# Designing a nanobody against CcmG

The target is cytochrome c biogenesis protein CcmG from Candidatus Symbiobacter mobilis.

Target sequence: MTATAWQSAGQSAAVWRSEDMLGKVWVLHAWASWCAACRQDHDWLMWTLHRESDRPTGLSIIGLDYKDPQGALWLQRAGNPYDVVVTDPTGAMGLQWGLTALPETFVIDASGTIRHHQSGPLTQEIWQNTLLPLIHTLMHSRTGAFTQ

Starting nanobody, numbered sequentially along the chain: DVQLVESGGGLVQAGGSLRLSCAASGFTFSGNAMYWGRQAPGKGREWVSGINAFGGAKAYASSVKGRFTISRDNAKNTLYLQMNNLKPEDTALYYCVKTTFILSFLGHYLVILMYWGQGTQVTVSS

Predicted structure:
């Protein structure tokens, strides 16, 4: 039987690190399957943004699956909007990022600097009015995060 | 053994319709979100549409929105794509897709595996 395995840092056995994103603008979205507010924005992120034309080409969205043993099952059932899912079973990474609640969203520039921190579920309004203009500015710079 | 078998492709004139089917076996179909992708000659794979495990949430690429409809029959383990108002640009090999997640060796991230069938050819003449 033929199945094509397609994608992943895990096929190389490499550990994903935030340093691997240097040179790229990216988004970190902290979530958990047990979080009702996170489930609210998952459908928007997965079925509206991820698959509509509103997502800039080349933008990576990384999921931080916070203290969530059922996260993989949830994504399998509901869909996976993330390019990479980082698991945080102890919550140690969430502490390093300064998480106070879920969901939270961070916009990171090409130098690795956090340029925006959004608390609460993403919506079309937050995306279009707050996140997307910043992301476009950061991505259209000649040197990415470095001002020309 | 995951098996995805696409059918229903063919040659059709522009403006016409086709309905693709994907017969799934070797996994719990009703527990999985499912997707359609396509690959035109000389081009990379393109995401076309997706549907959650229960059929309640659906999404489409902007190039097909309003013309294509994804659906599923969990009792028959079958995924469908109704394609209407077909254009020459829709000419491609169409695949149904499922994803599986495994935990990486050190448990730090999910490894995303995608399974594709052999595909069914859709050719739209002008």
């Amino acid at each position: 039987m033929t199945a094509t395995a397609w994608q992943s840092a895990g096929q190389s056995a490499a550990v994903w690190r935030s340093e691997d994103m240097l040179g790229k603008v990216w988004v970190l979205h902290a979530w958990a399957s047990w979080c009702a507010a996170c489930r609210q924005d998952h459908d928007w992120l997965m079925w509206t943004l991820h698959r509509e034309s509103d997502r800039p080409t080349g933008l990576s969205i990384i999921g931080l699956d916070y203290k969530d043993p059922q996260g993989a099952l949830w994504l399998q059932r509901a869909g996976n909007p993330y390019d990479v899912v980082v698991t945080d079973p102890t919550g140690a990474m969430g502490l390093q990022w300064g998480l106070t609640a879920l969901p939270e969203t961070f916009v990171i520039d090409a130098s690795g600097t956090i340029r925006h921190h959004q608390s609460g579920p993403l919506t079309q309004e937050i995306w279009q009015n707050t996140l997307l203009p910043l992301i476009h500015t950061l991505m259209h710079s000649r040197t990415g995060a470095f001002t020309q | 053994d995951v098996q995805l078998v696409e059918s229903g492709g063919g040659l059709v004139q522009a403006g016409g319709s086709l309905r693709l089917s994907c017969a799934a076996s070797g996994f719990t179909f009703s527990g999985n979100a499912m997707y359609w992708g396509r690959q035109a000659p000389g081009k990379g794979r393109e995401w076309v549409s997706g549907i959650n495990a229960f059929g309640g949430a659906k999404a489409y690429a902007s190039s097909v929105k309003g013309r294509f409809t994804i659906s599923r029959d969990n009792a028959k383990n079958t995924l469908y794509l109704q394609m209407n108002n077909l254009k020459p640009e829709d000419t491609a090999l169409y695949y149904c897709v499922k994803t599986t997640f495994i935990l990486s060796f050190l448990g730090h991230y999910l490894v995303i595996l995608m399974y594709w069938g052999q595909g069914t050819q859709v050719t739209v003449s002008s």

All structures and outcomes described here are computed predictions, and none has been measured in an experiment.

## Variant 1: F101K and G107S

Both mutations lie in the nanobody's CDR3. Phe101 packs against target Ala72, Leu75, Gln76 and Asn80, while the backbone of Gly107 hydrogen-bonds to target Thr87.

Predicted affinity is far lower, so the starting design remains the current lead. The variant has no reliable modelled pose. A charge beside the nonpolar Ala72 and Leu75 may be costly, or the loop may need glycine's flexibility.

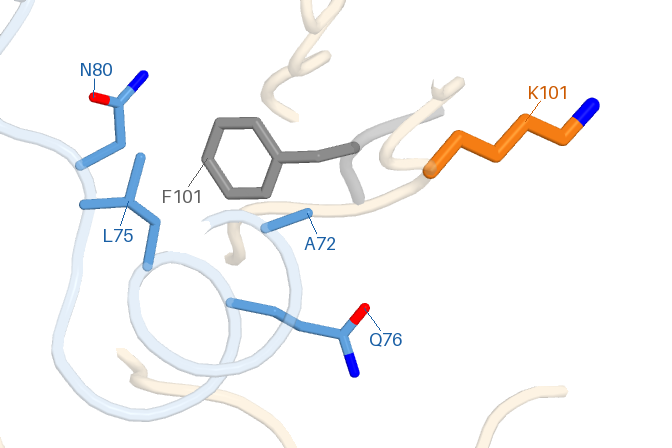
F101K beside target Ala72, Leu75, Gln76 and Asn80, with the old side chain gray, the new one orange and target residues blue. These views use one predicted model apiece and draw its polar contacts as dashes; some don't hold up in repeat predictions, and the text doesn't count them.

## Variant 2: A57K and M114Y

Ala57 in CDR2 rests against Trp47 on a target helix. Met114 in CDR3 packs on Trp6, near the target's N-terminus.

The variant is predicted to bind more tightly and becomes the current lead. Lys57 keeps the tryptophan contact and adds a salt bridge to target Asp43, while Tyr114 still packs on Trp6. Lysine plausibly suits this helix because its hydrocarbon stem can lie along the ring while its charged tip reaches the acid, though either mutation could supply the gain.

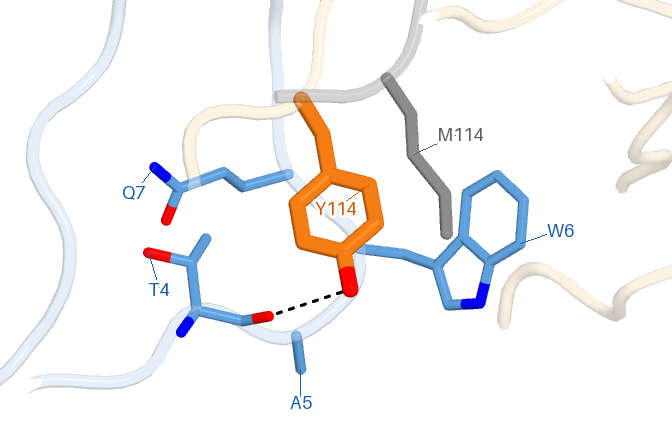
M114Y with target Thr4, Ala5, Trp6 and Gln7.

## Variant 3: F101L

Leucine replaces the CDR3 phenylalanine that covers target Ala72, Leu75, Gln76 and Asn80.

Predicted affinity is essentially unchanged, and the mutation is not kept. Leu101 packs on only Leu75 and Gln76, but its backbone hydrogen-bonds to Gln76. The new bond may offset the smaller footprint.

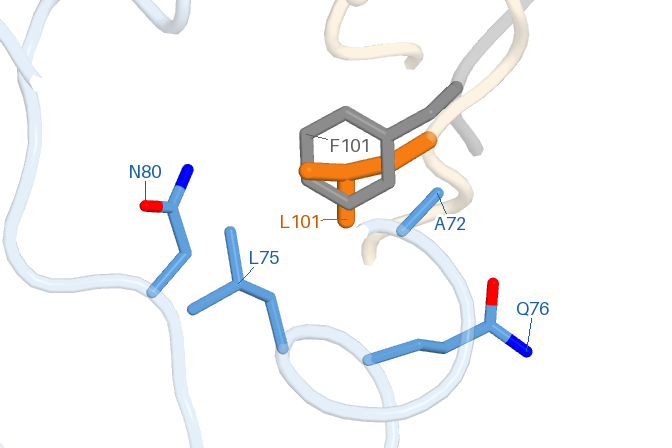
F101L with target Ala72, Leu75, Gln76 and Asn80.

## Variant 4: I112N

Ile112 in CDR3 only grazes target Asn80, Tyr82 and Asp83.

The modelled interface deteriorates, and the current lead stands. Asn112 hydrogen-bonds to Asn80 and the Asp83 backbone, and binder Tyr109 gains packing on target Val86, but binder Phe101 loses its packing on target Gln76. The new bonds may not repay that loss, since polar groups must give up water to form them.

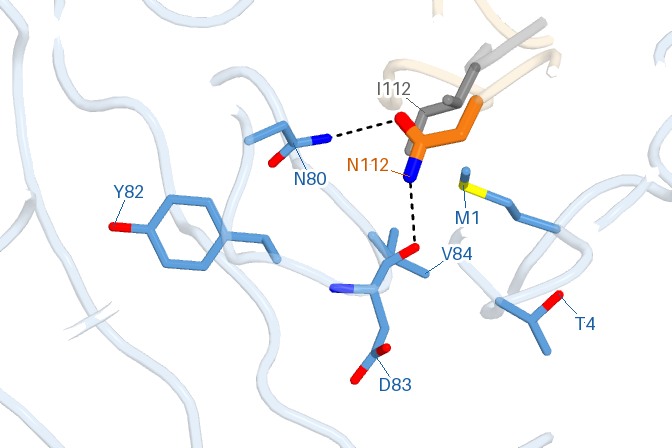
I112N with target Met1, Thr4, Asn80, Tyr82, Asp83 and Val84.

## Variant 5: Y35H and Y109H

Tyr35 in CDR1 packs on Met46 of a target helix. In the current lead, Tyr109 in CDR3 lightly brushes target Val15, Val85, Val86 and Thr87.

This pair is expected to reduce affinity sharply and is discarded. No dependable pose emerges. Histidine is smaller and more polar than tyrosine, so it may be a poor partner for the methionine, the valines or both.

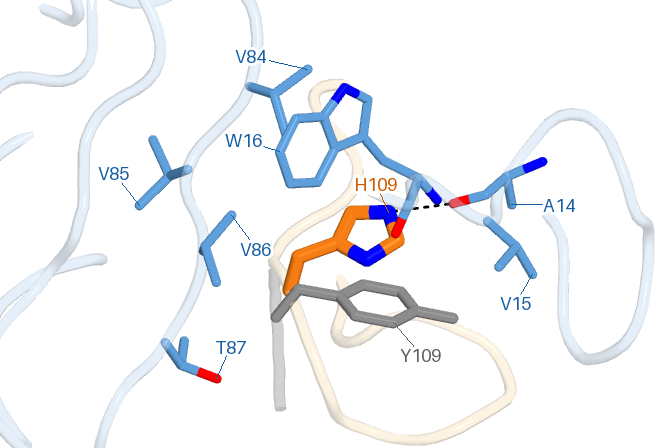
Y109H with target Ala14, Val15, Trp16 and Val84 through Thr87.

## Variant 6: H108N and Y109I

His108 in CDR3 uses its backbone to hydrogen-bond with Thr87 on a target strand. Its neighbor Tyr109 makes only glancing contact with that strand and with target Val15.

The modelled interface improves, and both mutations enter the current lead. Asn108 preserves the Thr87 bonds, packs on target Val15 and hydrogen-bonds to the backbone of target Trp16. Ile109 packs on target Val84, and binder Lys57 gains packing on target Asp43. A compact polar residue followed by a branched hydrophobic one seems to fit here, although their contributions cannot be separated.

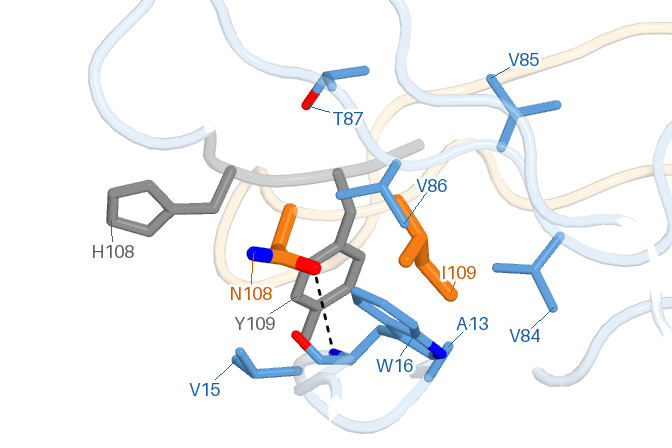
H108N and Y109I with target Ala13, Val15, Trp16 and Val84 through Thr87.

## Variant 7: V111Y

Val111 in CDR3 has no persistent contact with the target.

With tyrosine here, the nanobody is predicted to bind more weakly, so valine stays. Tyr111 packs on target Gln11 and Ser12 and hydrogen-bonds to their backbone. Binder Ile109 trades target Val84 for Trp16, and binder Asn108 loses its packing on target Val15. Accommodating the large ring probably pulls these neighbors out of better positions.

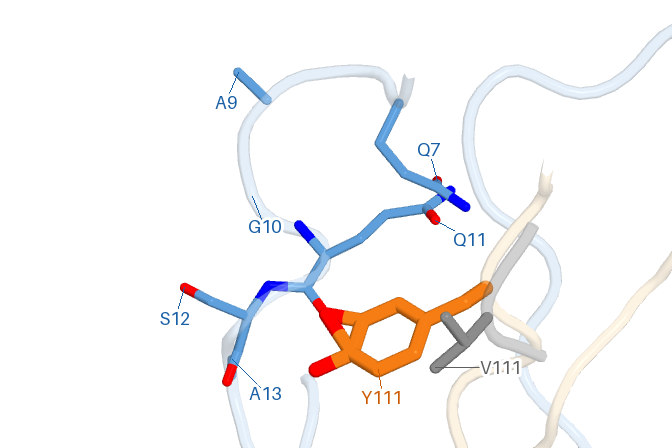
V111Y with target Gln7 and Ala9 through Ala13.

## Variant 8: Y35W and I109N

Tyr35 in CDR1 lies against target Met46, and Ile109 in CDR3 against target Val84.

Predicted affinity falls steeply, and neither mutation is retained. The pose is too uncertain to yield contacts. Tryptophan may crowd Met46, or asparagine may suit the nonpolar Val84 poorly. As in variant 5, positions 35 and 109 change together, so neither can be blamed alone.

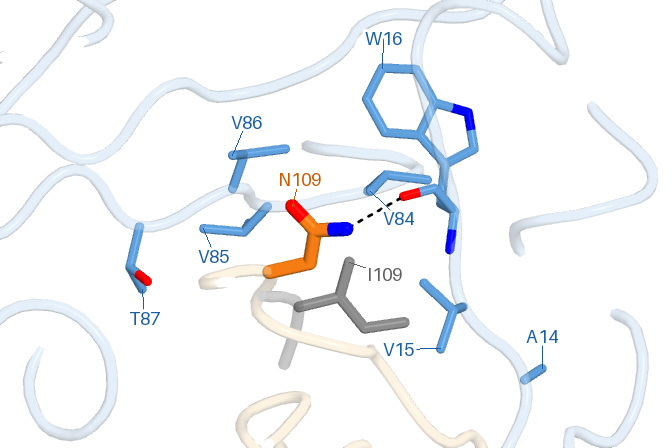
I109N with target Ala14, Val15, Trp16 and Val84 through Thr87.

## Variant 9: F101L

This mutation returns in a CDR3 that now carries Asn108 and Ile109. Here Phe101 packs on target Leu75, Gln76 and Asn80.

The variant is predicted to bind better and takes over as the current lead. Leu101 keeps those contacts, adds Ala72 and hydrogen-bonds through its backbone to Gln76. Binder Asn108 also gains a backbone hydrogen bond with target Ala14, on which Ile109 now packs. In variant 3 leucine gained the Gln76 bond at the cost of packing, whereas the altered loop apparently allows both. A mutation's value can depend on its neighbors.

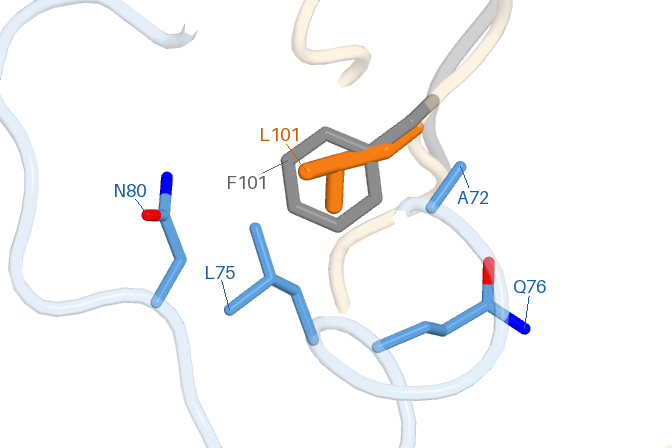
F101L with target Ala72, Leu75, Gln76 and Asn80.

## Variant 10: T99Q and Y115T

At opposite ends of CDR3, Thr99 skims target Gln76 and Tyr115 packs on target Ala3 and Ala5.

The nanobody is predicted to bind about as well as before, and the current lead is unchanged. Gln99 only brushes Gln76 and Asn80, while Thr115 has no lasting contact. Target Trp6 loses a backbone hydrogen bond with binder Tyr114 but gains packing from binder Tyr35, Trp47 and Val97. The target's N-terminal segment seems able to resettle, balancing the losses.

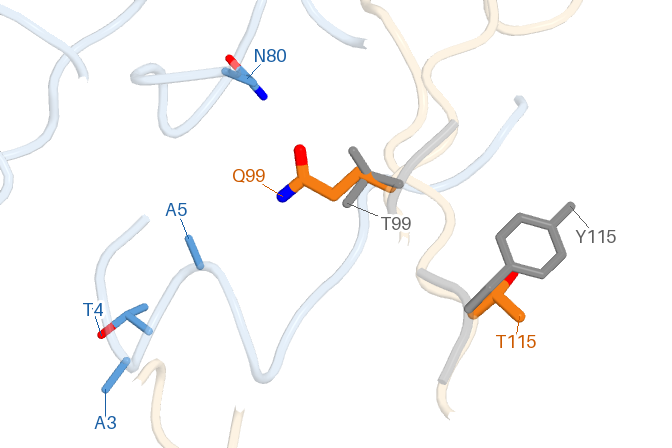
T99Q and Y115T with target Ala3, Thr4, Ala5 and Asn80.

## Variant 11: K57L and G107Y

Lys57 in CDR2 packs on target Asp43 and Trp47. Gly107 in CDR3 now sits at the fringe of target Ala14 and Val15.

Predicted binding is much weaker, and the pair is dropped. Leu57 keeps the packing but cannot complement the aspartate's charge, and Tyr107 finds no steady partner. Binder Leu101 loses its bond to target Gln76, while binder Asn108 loses its Ala14 bond and Val15 packing. These losses suggest that replacing glycine distorts CDR3, though the missing charge may also matter.

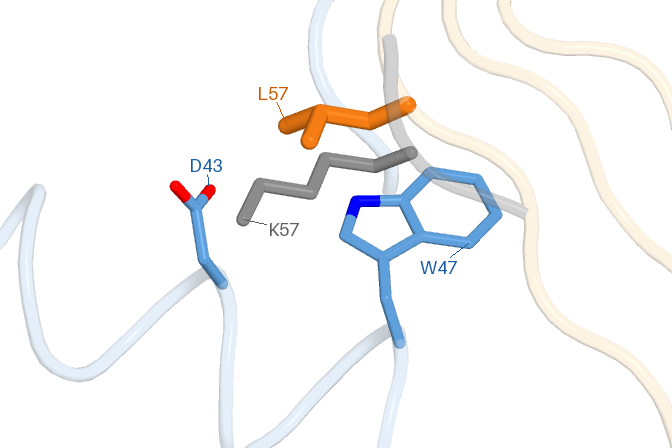
K57L with target Asp43 and Trp47.

## Variant 12: I51E and L106F

Ile51 in CDR2 makes only slight contact with target Trp47, as does Leu106 in CDR3 with target Val15.

The modelled interface is neither better nor worse, so neither mutation is carried forward. Glu51 and Phe106 remain just as peripheral, which probably explains why the added charge and bulk matter little.

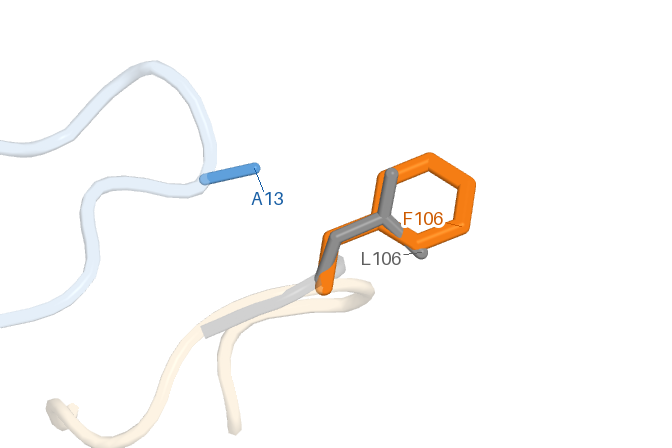
L106F near target Ala13.

## Variant 13: K58T and L103P

Lys58 in CDR2 grazes target Trp47, and Leu103 in CDR3 packs on target Thr87.

Predicted affinity is higher, making this variant the current lead. Thr58 still only grazes Trp47, and Pro103 has no stable target contact, so the contacts do not explain the gain. Proline might stiffen CDR3 in a useful shape, but its effect is not isolated from that of K58T.

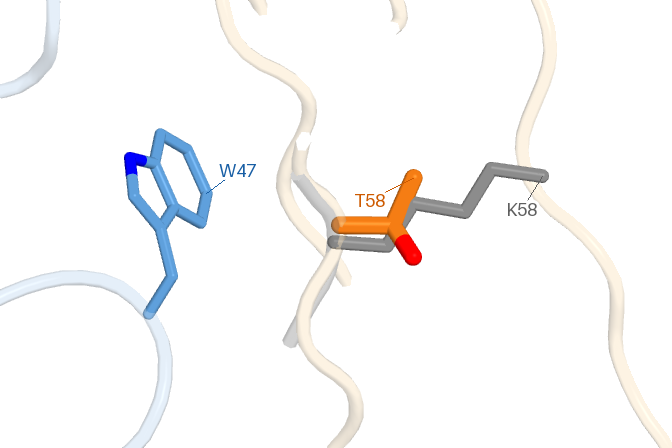
K58T near target Trp47.

## Variant 14: T100E

Thr100 in CDR3 lies at the edge of target Gln76, scarcely touching it.

Glutamate leaves predicted affinity about level and is not adopted. Glu100 makes the same marginal contact, and its charge probably stays in solvent.

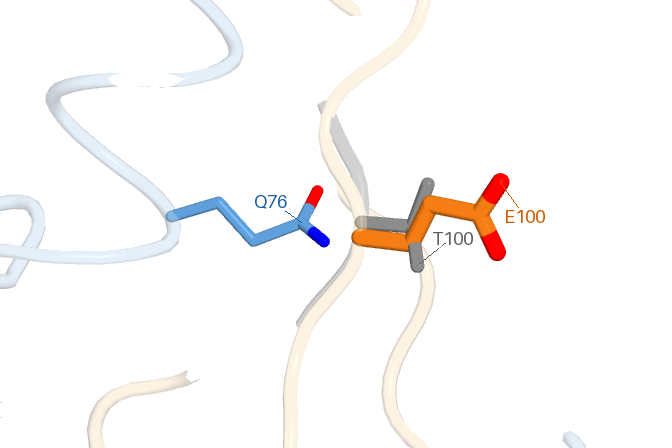
T100E near target Gln76.

## Variant 15: F54D and T99I

Phe54 in CDR2 packs on Arg77 of a target helix, while Thr99 in CDR3 brushes target Gln76.

There is no appreciable change in predicted binding, and the current lead stays. Asp54 forms no steady contact, even though arginine could offer a salt bridge. Ile99 skims Gln76 and Asn80, and binder Leu101 loses its packing on Asn80. The Phe54 contact appears dispensable, at least in this combination.

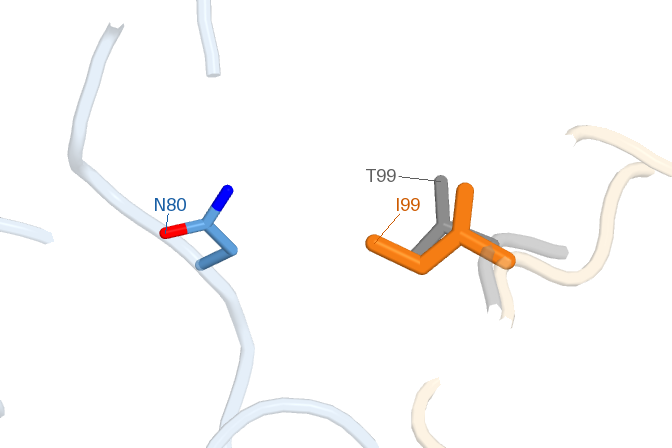
T99I near target Asn80.

## Variant 16: V111L and Y114K

In CDR3, Val111 lightly touches target Ser12 and Tyr114 packs on target Trp6.

Predicted affinity holds steady, and the mutations are set aside. Leu111 only grazes target Gln7 and Gln11, and seems easier to accommodate than tyrosine was. Lys114 meets Trp6 through a backbone hydrogen bond in place of packing, suggesting that position 114 does not require an aromatic ring.

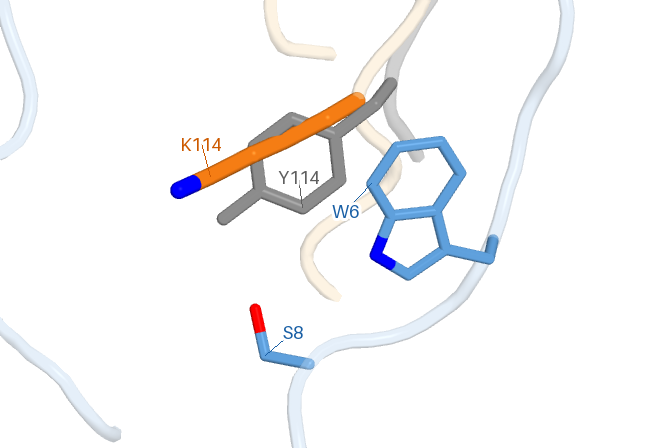
Y114K with target Trp6 and Ser8.

## Variant 17: T99R

Arginine replaces the CDR3 threonine that makes faint contact with target Gln76.

The variant is predicted to bind far worse and is rejected. Arg99 hydrogen-bonds to the backbone of target Asn80, and binder Asn32 gains packing on Gln76. However, binder Leu101 loses both its packing and its bond to Gln76, and framework Gln118 leaves target Met1. Variants with glutamine or isoleucine here showed little change, so arginine's length or charge probably disturbs Leu101.

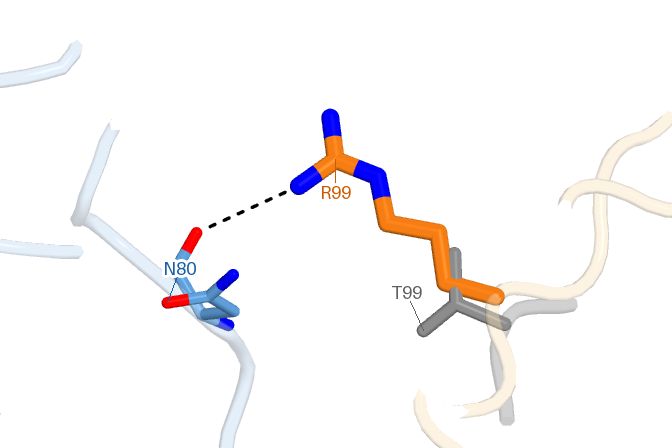
T99R near target Asn80.

## Variant 18: I112N

In the current lead, Ile112 in CDR3 makes loose contact with target Ser8, Gln11, Asn80 and Asp83.

Asparagine is expected to reduce affinity greatly, and isoleucine is retained. Asn112 hydrogen-bonds to Asn80, and binder Asn32, Ser62 and Leu101 gain contacts with target Gln76, Glu52 and Val85, respectively. Yet Leu101 loses its bond and packing with Gln76, and binder Lys57 no longer packs on target Asp43. As in variant 4, a bond to Asn80 seems to come at the expense of position 101's hold on Gln76.

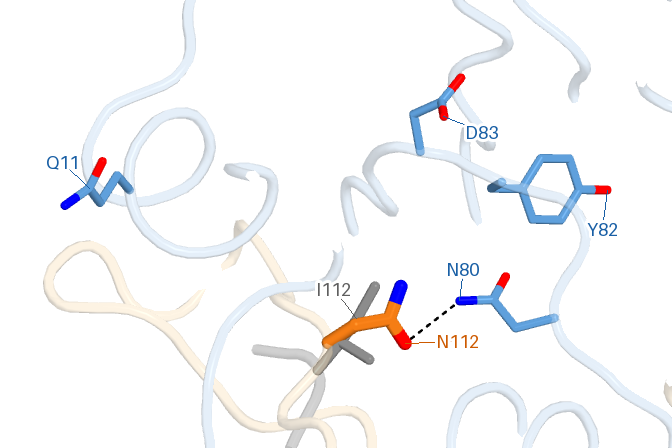
I112N with target Gln11, Asn80, Tyr82 and Asp83.

## The resulting design

The best design overall is variant 13, which carries A57K, K58T, F101L, L103P, H108N, Y109I and M114Y. It is predicted to bind far more tightly than the starting nanobody, and its interface is modelled with confidence.

Final sequence: DVQLVESGGGLVQAGGSLRLSCAASGFTFSGNAMYWGRQAPGKGREWVSGINAFGGKTAYASSVKGRFTISRDNAKNTLYLQMNNLKPEDTALYYCVKTTLIPSFLGNILVILYYWGQGTQVTVSS

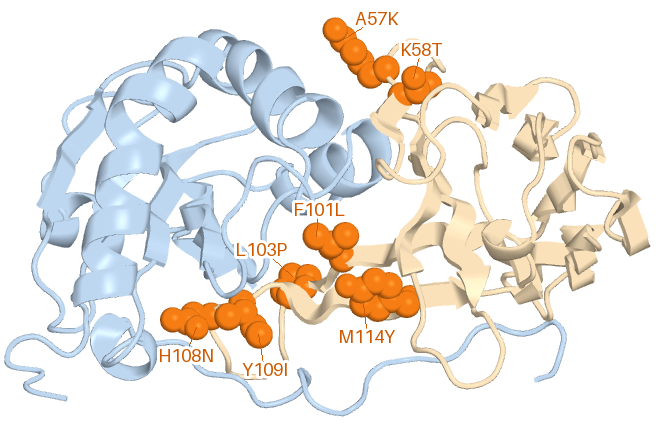
The final complex, with the target pale blue, the nanobody pale orange and side chains that differ from the start as orange spheres.

## What this target wants from a binder

The predictions favor a hydrophobic side chain at binder position 101, covering target Ala72, Leu75, Gln76 and Asn80. Leucine does best once Asn108 and Ile109 are present. Backbone hydrogen bonds from binder Ala33 and Ala53 to target Gln76 and Arg77 hold the same helix.

Along the target strand from Val84 to Thr87, the favored pattern is a compact polar residue at 108 and aliphatic residues at 109 and 110. Binder Asn108 bonds to target Thr87 and Trp16, Ile109 packs on Ala14 and Val84, and Leu110 pairs with the Val85 backbone while packing on Ala72, Val85 and Thr87.

At the target helix bearing Asp43, Met46 and Trp47, the models favor a long, positive side chain at binder position 57 and tyrosine at 35. Keeping Tyr35 and Gly107 is prudent, although each was only changed alongside another mutation. Contacts from binder positions 114 and 115 to the target's N-terminus appear more forgiving.

The predictions argue against tyrosine at 111, asparagine at 112 and arginine at 99. Each adds hydrogen bonding at the rim while existing contacts are lost, notably between position 101 and target Gln76 or around Asn108 and Ile109.